Interviewer: The target is a histidine kinase from Aliidiomarina, possibly one domain of it: MNSRNNQAIDWDLINQYRTLLGHDGLNDSIAMLQRVMPDYVVELKAAVVARDERTTRSQAHKIKGSCRSLGLMRVGEVMAWLEKEQWQWQEVDETVAAWPAQFEQDSALLTQG

The starting minibinder is: DDDDDDEDDHPILRFIAAQMIRRYEENGDPDLTLEAIQRRIREHFPRFFNPLMSHAFEHAFRELEAARQ

Predicted starting complex, target first:
Amino acid sequence: MNSRNNQAIDWDLINQYRTLLGHDGLNDSIAMLQRVMPDYVVELKAAVVARDERTTRSQAHKIKGSCRSLGLMRVGEVMAWLEKEQWQWQEVDETVAAWPAQFEQDSALLTQG
Amino acid sequence: DDDDDDEDDHPILRFIAAQMIRRYEENGDPDLTLEAIQRRIREHFPRFFNPLMSHAFEHAFRELEAARQ
């Protein structure tokens, strides 16, 4: 097992999910997250384009919670930063543009993809 | 600083909670009440004993109970 991904994913949490839900239940939960996340990202990007700080932070909070609930800690930490920290819009533009690819990469690790 | 207390419904968490309840039902657990499920989670899977999951379990359990009537 490639241990360098422990910071990206909380594998202890995922293993507990696997015990409680079984293989199929865990995969269905991951698939549901993967299905809804594009819509969440569209809403986030719209707020960023509008320079709407309140909505940007609120949407970041929603994405953070969804990621952390399935152990996606690295991409969740990015959304925690977007929700809580002081930043400039250029930083936000770059971060939000890069985030979907990181989410796809990390969520694929959950499915051994 | 801890804002993981998300009072809004989370569709993904409610989906996960419903899957867990269904799994306990498939195992034929005679103590299938919300309290019994949460007690087993606290004892054996403490990572899931937190306010967000507790809220999700309450919603999922209530929906499943309503569907059985």

Where do they meet?

Designer: The binder's first helix lies across target Tyr17, Leu20, Leu21, Met32 and Leu70. A binder loop carrying Phe45, Arg47 and Phe48 covers the area around target Gln16, while the acidic N-terminal tail reaches target Lys64, Arg68 and Lys84. All structures and binding effects here are computed, and would need experiments to confirm them.

Interviewer: What do the binder mutations Leu13Asp and Phe48Val do?

Designer: Computed binding goes up, so both enter the baseline. Asp13 hydrogen-bonds to target Ser69, which leucine only rested against. Val48 keeps target Gln16 and Tyr17 but gives up Leu13 and Leu20. A polar partner may suit the serine, though neither mutation is tested alone.

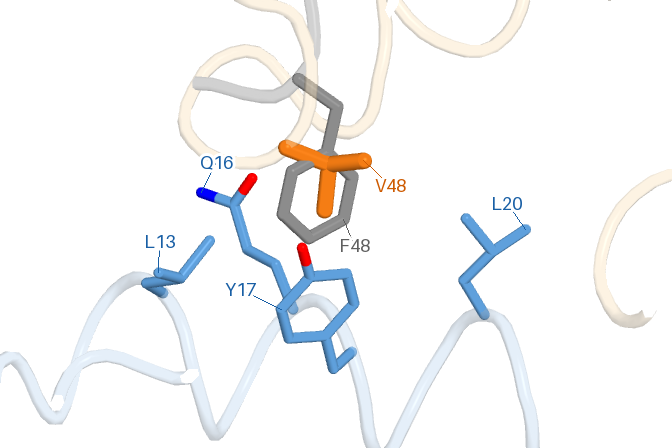
Phe48Val beside target Leu13, Gln16, Tyr17 and Leu20, with the old side chain gray, the new orange and target residues blue. The close-ups each come from a single predicted structure, whose polar contacts are dashed; the discussion ignores those that don't recur across predictions.

Interviewer: And Ile12Phe?

Designer: Predicted affinity falls, and Ile12 stays. The ring gains target Ser69 but loses Ser29, and binder Ile16 comes off target Leu70. The extra bulk may disturb neighboring packing.

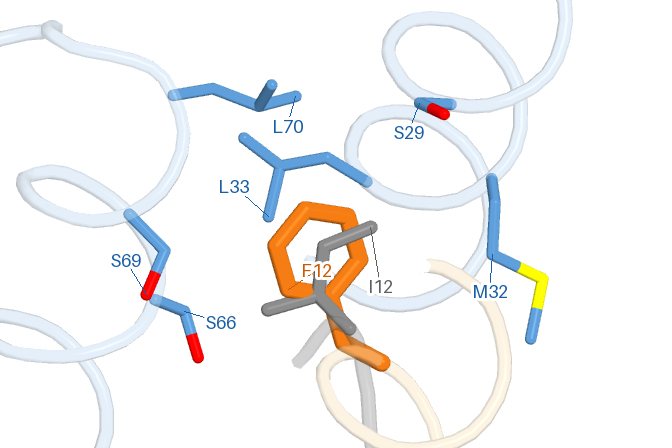
Ile12Phe among target Ser29, Met32, Ser69 and Leu70.

Interviewer: What about Phe15Ala with Arg47Trp?

Designer: Predicted binding is far weaker, so both are dropped. In the baseline, Phe15 covers target Asp28, Ser29 and Met32, and Arg47 forms salt bridges with target Asp10 and Asp12. The variant cannot be placed reliably, so blaming lost packing or charge is conjecture.

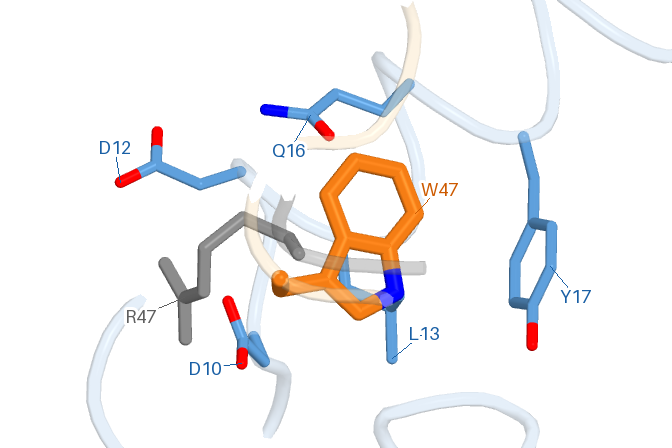
Arg47Trp laid onto the earlier pose, near target Asp10, Asp12 and Gln16.

Interviewer: How does His10Asn fare?

Designer: Computed binding is essentially unchanged, and the baseline stands. Asparagine trades packing against target Lys62 and Gly65 for a hydrogen bond to Ser69, apparently an even exchange.

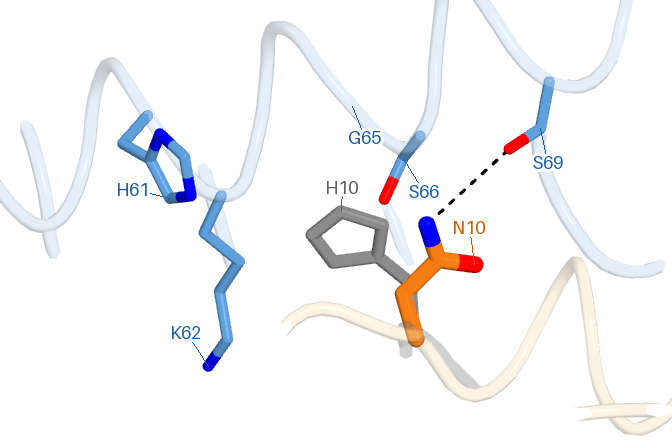
His10Asn near target Lys62, Gly65 and Ser69.

Interviewer: Phe15Glu together with Ile16Leu?

Designer: Predicted affinity holds about level, so the pair is not adopted. Glu15 keeps target Ser29 and Met32 but loses Asp28, a like charge. Leu16 adds target Ser29 and Ser69 to isoleucine's contacts. Opposing effects could be cancelling.

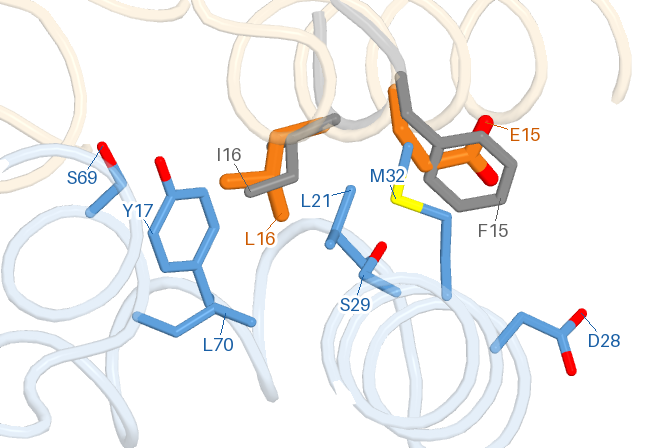
Phe15Glu and Ile16Leu facing target Tyr17, Asp28, Ser29, Met32 and Leu70.

Interviewer: And Ile16Leu alone?

Designer: It outperforms the baseline in silico and is kept. Leucine retains target Tyr17 and Leu70 and reaches Ser29, while binder Gln19 gains target Leu21. Branching farther from the backbone seems to fit better, which suggests Glu15 offset this gain in the previous round.

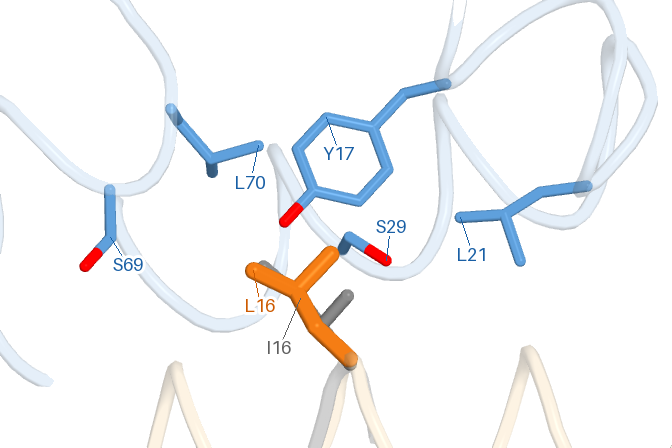
Ile16Leu beside target Tyr17, Ser29 and Leu70.

Interviewer: What comes of Ile12Val and Gln19Tyr?

Designer: The design is predicted to bind more weakly, and neither is retained. The shorter Val12 loses target Ser29 and Ser66 while gaining Leu33. Tyr19 swaps a hydrogen bond to the target Gly25 backbone for one to Asp28. Either could be responsible.

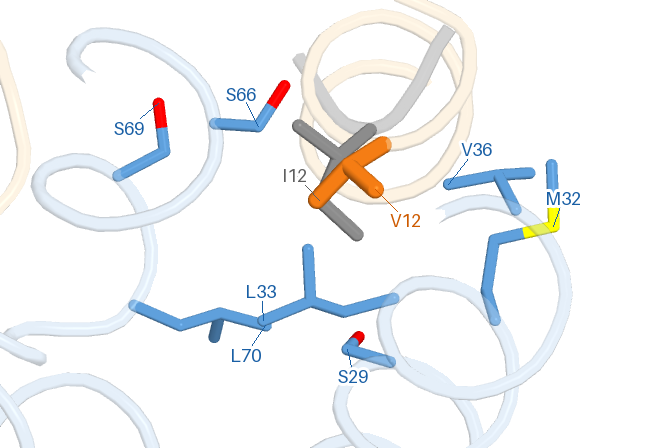
Ile12Val among target Ser29, Met32, Leu33, Ser66 and Leu70.

Interviewer: How about Phe15Val?

Designer: Computed binding goes down, so Phe15 remains. Valine touches only target Met32, whereas the ring also spans Asp28 and Ser29. This patch appears to reward a broad side chain.

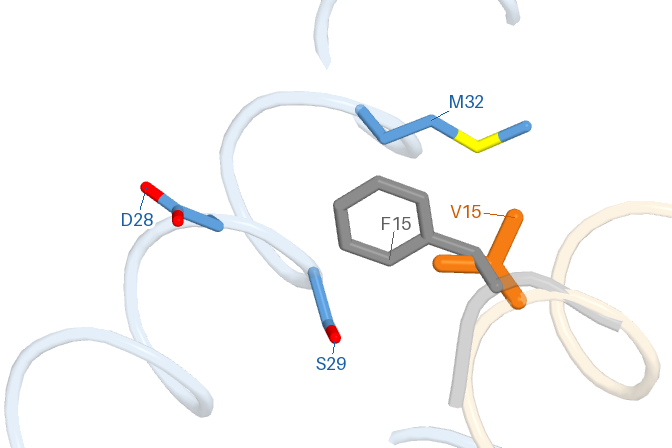
Phe15Val opposite target Asp28, Ser29 and Met32.

Interviewer: Gln19Tyr with Arg47Gln?

Designer: That pair underperforms in silico and is set aside. Tyr19 again bonds to target Asp28 instead of Gly25. Gln47 keeps the backbone hydrogen bond with target Gln16 but, being neutral, loses the salt bridges to Asp10 and Asp12. This round cannot separate the effects.

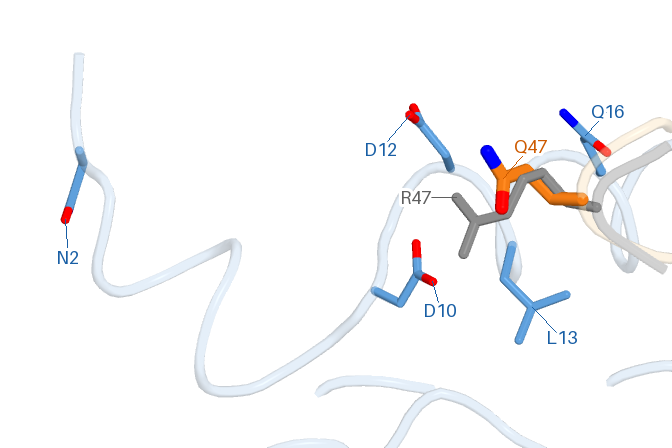
Arg47Gln near target Asp10, Asp12 and Gln16.

Interviewer: And His10Leu with Gln19Tyr?

Designer: Predicted binding is about the same, leaving the baseline in place. Leu10 lies against target Lys62 and Gly65 as histidine does, and Tyr19 repeats its switch to target Asp28. If tyrosine carries a cost, leucine may be repaying it.

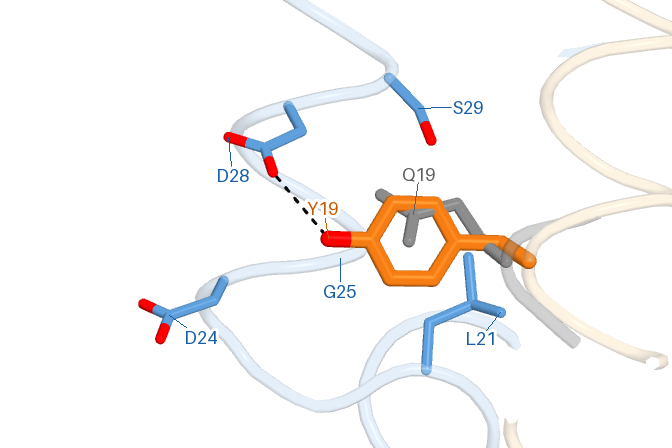
Gln19Tyr beside target Leu21, Gly25 and Asp28.

Interviewer: What happens with Asp4Glu and Phe45Leu?

Designer: Predicted affinity falls, and both are discarded. Asp4 sits near the like-charged target Glu83, while Glu4 makes no lasting contact. Leu45 meets target Gln16, Thr19 and Leu20 just as phenylalanine does. The contacts leave the drop unexplained, though a ring may cover that surface more fully.

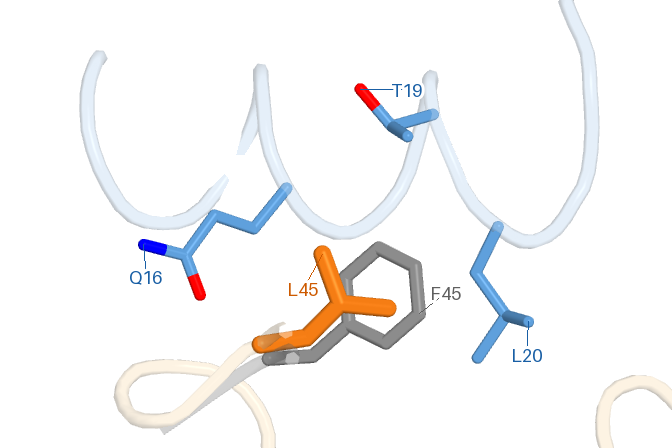
Phe45Leu against target Gln16, Thr19 and Leu20.

Interviewer: Leu16Phe plus Tyr24Leu?

Designer: Predicted binding is weaker, so the baseline holds. Phe16 loses target Tyr17 and gains Ser69, and binder Ile12 loses target Ser29 and Leu70. Position 24 touches target Leu20 either way. Crowding by the new ring is plausible, but Tyr24Leu may contribute.

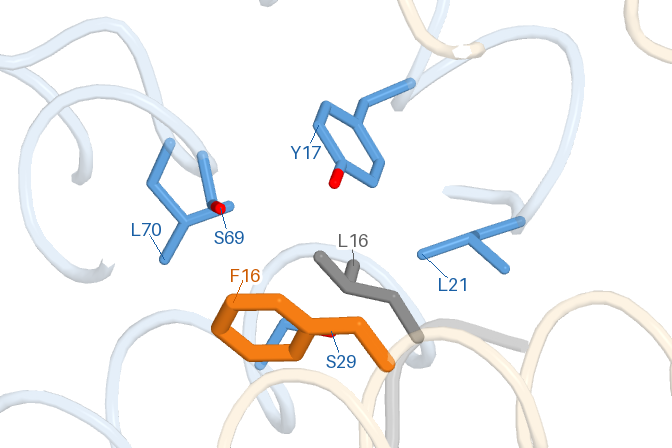
Leu16Phe among target Tyr17, Ser29, Ser69 and Leu70.

Interviewer: What about His10Leu with His44Asp?

Designer: This design is predicted to bind more tightly and becomes the baseline. Leu10 keeps target Lys62 and Gly65, and position 44, in the binder's second helix, has no stable target contact before or after, so the contacts offer no clear reason. Leucine might suit the lysine's hydrocarbon stem, or Asp44 might act indirectly.

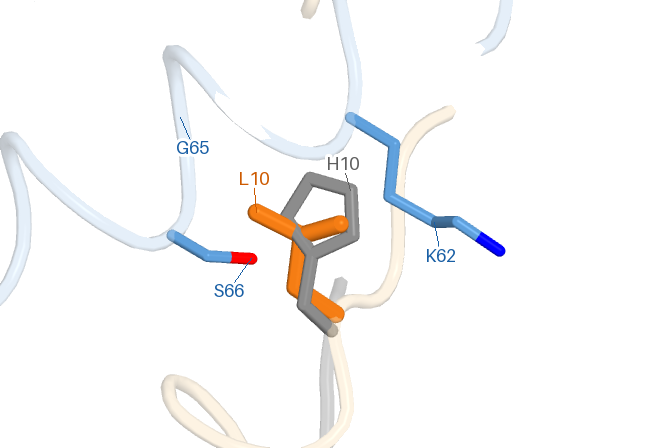
His10Leu beside target Lys62, Gly65 and Ser66.

Interviewer: And Asp8Arg with Arg47Gln?

Designer: Predicted affinity rises, and both carry forward. Asp8 has no regular partner, whereas the longer Arg8 reaches target Gly65 and hydrogen-bonds to Ser69. Binder Asp2 also gains a salt bridge to target Arg68. Gln47 again forfeits the bridges to target Asp10 and Asp12, so those look dispensable here, although the gain belongs to the pair.

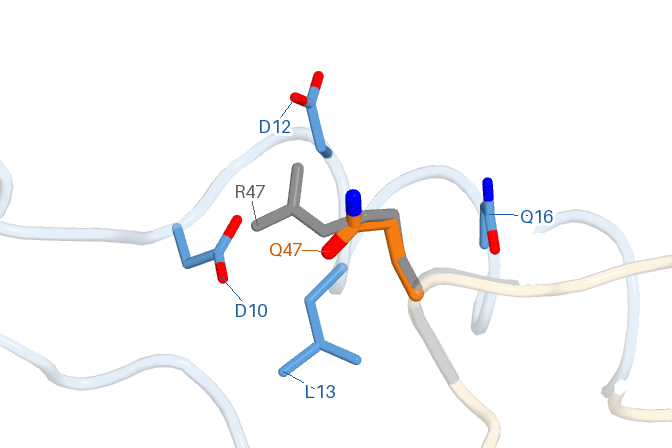
Arg47Gln facing target Asp10, Asp12, Leu13 and Gln16.

Interviewer: How do Met20Leu and His59Leu fare?

Designer: Computed binding goes down sharply, and neither is kept. Leu20 in the binder stays on target Leu20 but exchanges Tyr17 for Leu21. Position 59, in the third helix, has no persistent target contact in either form. Methionine's flexible reach toward the tyrosine may matter, or Leu59 may affect the binder's fold.

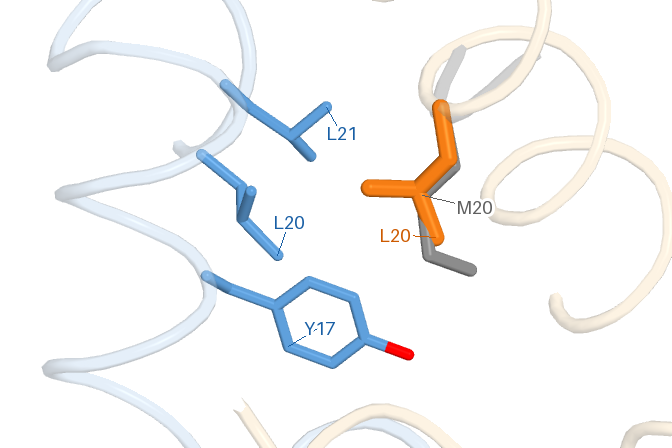
Met20Leu beside target Tyr17, Leu20 and Leu21.

Interviewer: Asp1Ser with Phe45Val?

Designer: The pair underperforms by a wide margin in silico and is dropped. Ser1 loses only a glancing contact with target Lys84. Val45 no longer reaches target Thr19, and binder Gln47 loses both target Asp12 and its backbone hydrogen bond with Gln16. Shrinking position 45 probably loosens the loop, consistent with the milder leucine result, though neither is isolated.

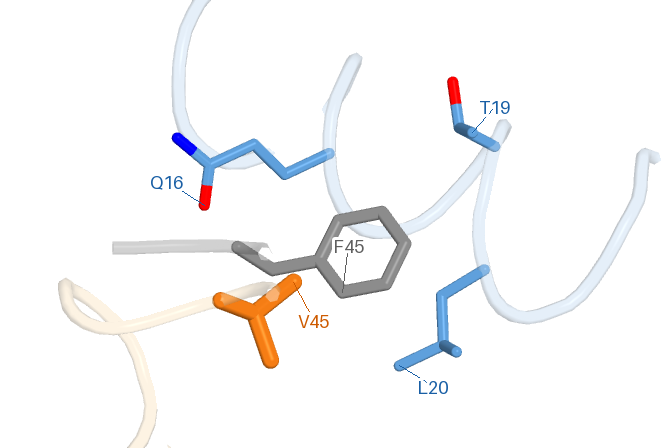
Phe45Val against target Gln16, Thr19 and Leu20.

Interviewer: Which design comes out best overall?

Designer: The one carrying Asp8Arg, His10Leu, Leu13Asp, Ile16Leu, His44Asp, Arg47Gln and Phe48Val. Its predicted binding is far stronger than the starting design's, and its interface is modelled with confidence: DDDDDDERDLPIDRFLAAQMIRRYEENGDPDLTLEAIQRRIREDFPQVFNPLMSHAFEHAFRELEAARQ

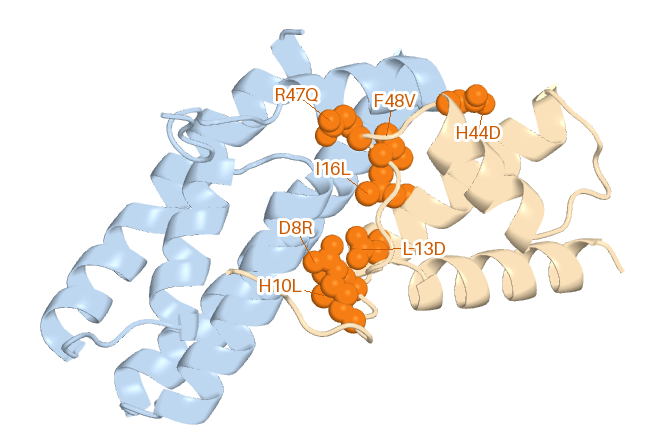
The final complex, with the target pale blue, the binder pale orange and side chains that differ from the start as orange spheres.

Interviewer: So what does this target want from a binder?

Designer: The predictions favor closely fitted hydrophobic side chains along the first helix: Ile12 against target Met32 and Leu70, the Phe15 ring across target Asp28, Ser29 and Met32, and Leu16 between target Tyr17 and Leu70. Single mutations support those choices.

Paired mutations point less certainly to a flexible Met20 on target Tyr17, an aromatic Phe45 over target Gln16, Thr19 and Leu20, and Gln19 bonding to the target Gly25 backbone. At the edge, the favored design offers target Ser69 polar partners in Arg8 and Asp13, and rests Leu10 on target Lys62.

The predictions argue against aromatic bulk at binder position 12 and probably 16, and against small side chains at 15 and probably 45. They tolerate giving up the salt bridges at position 47, at least alongside Arg8.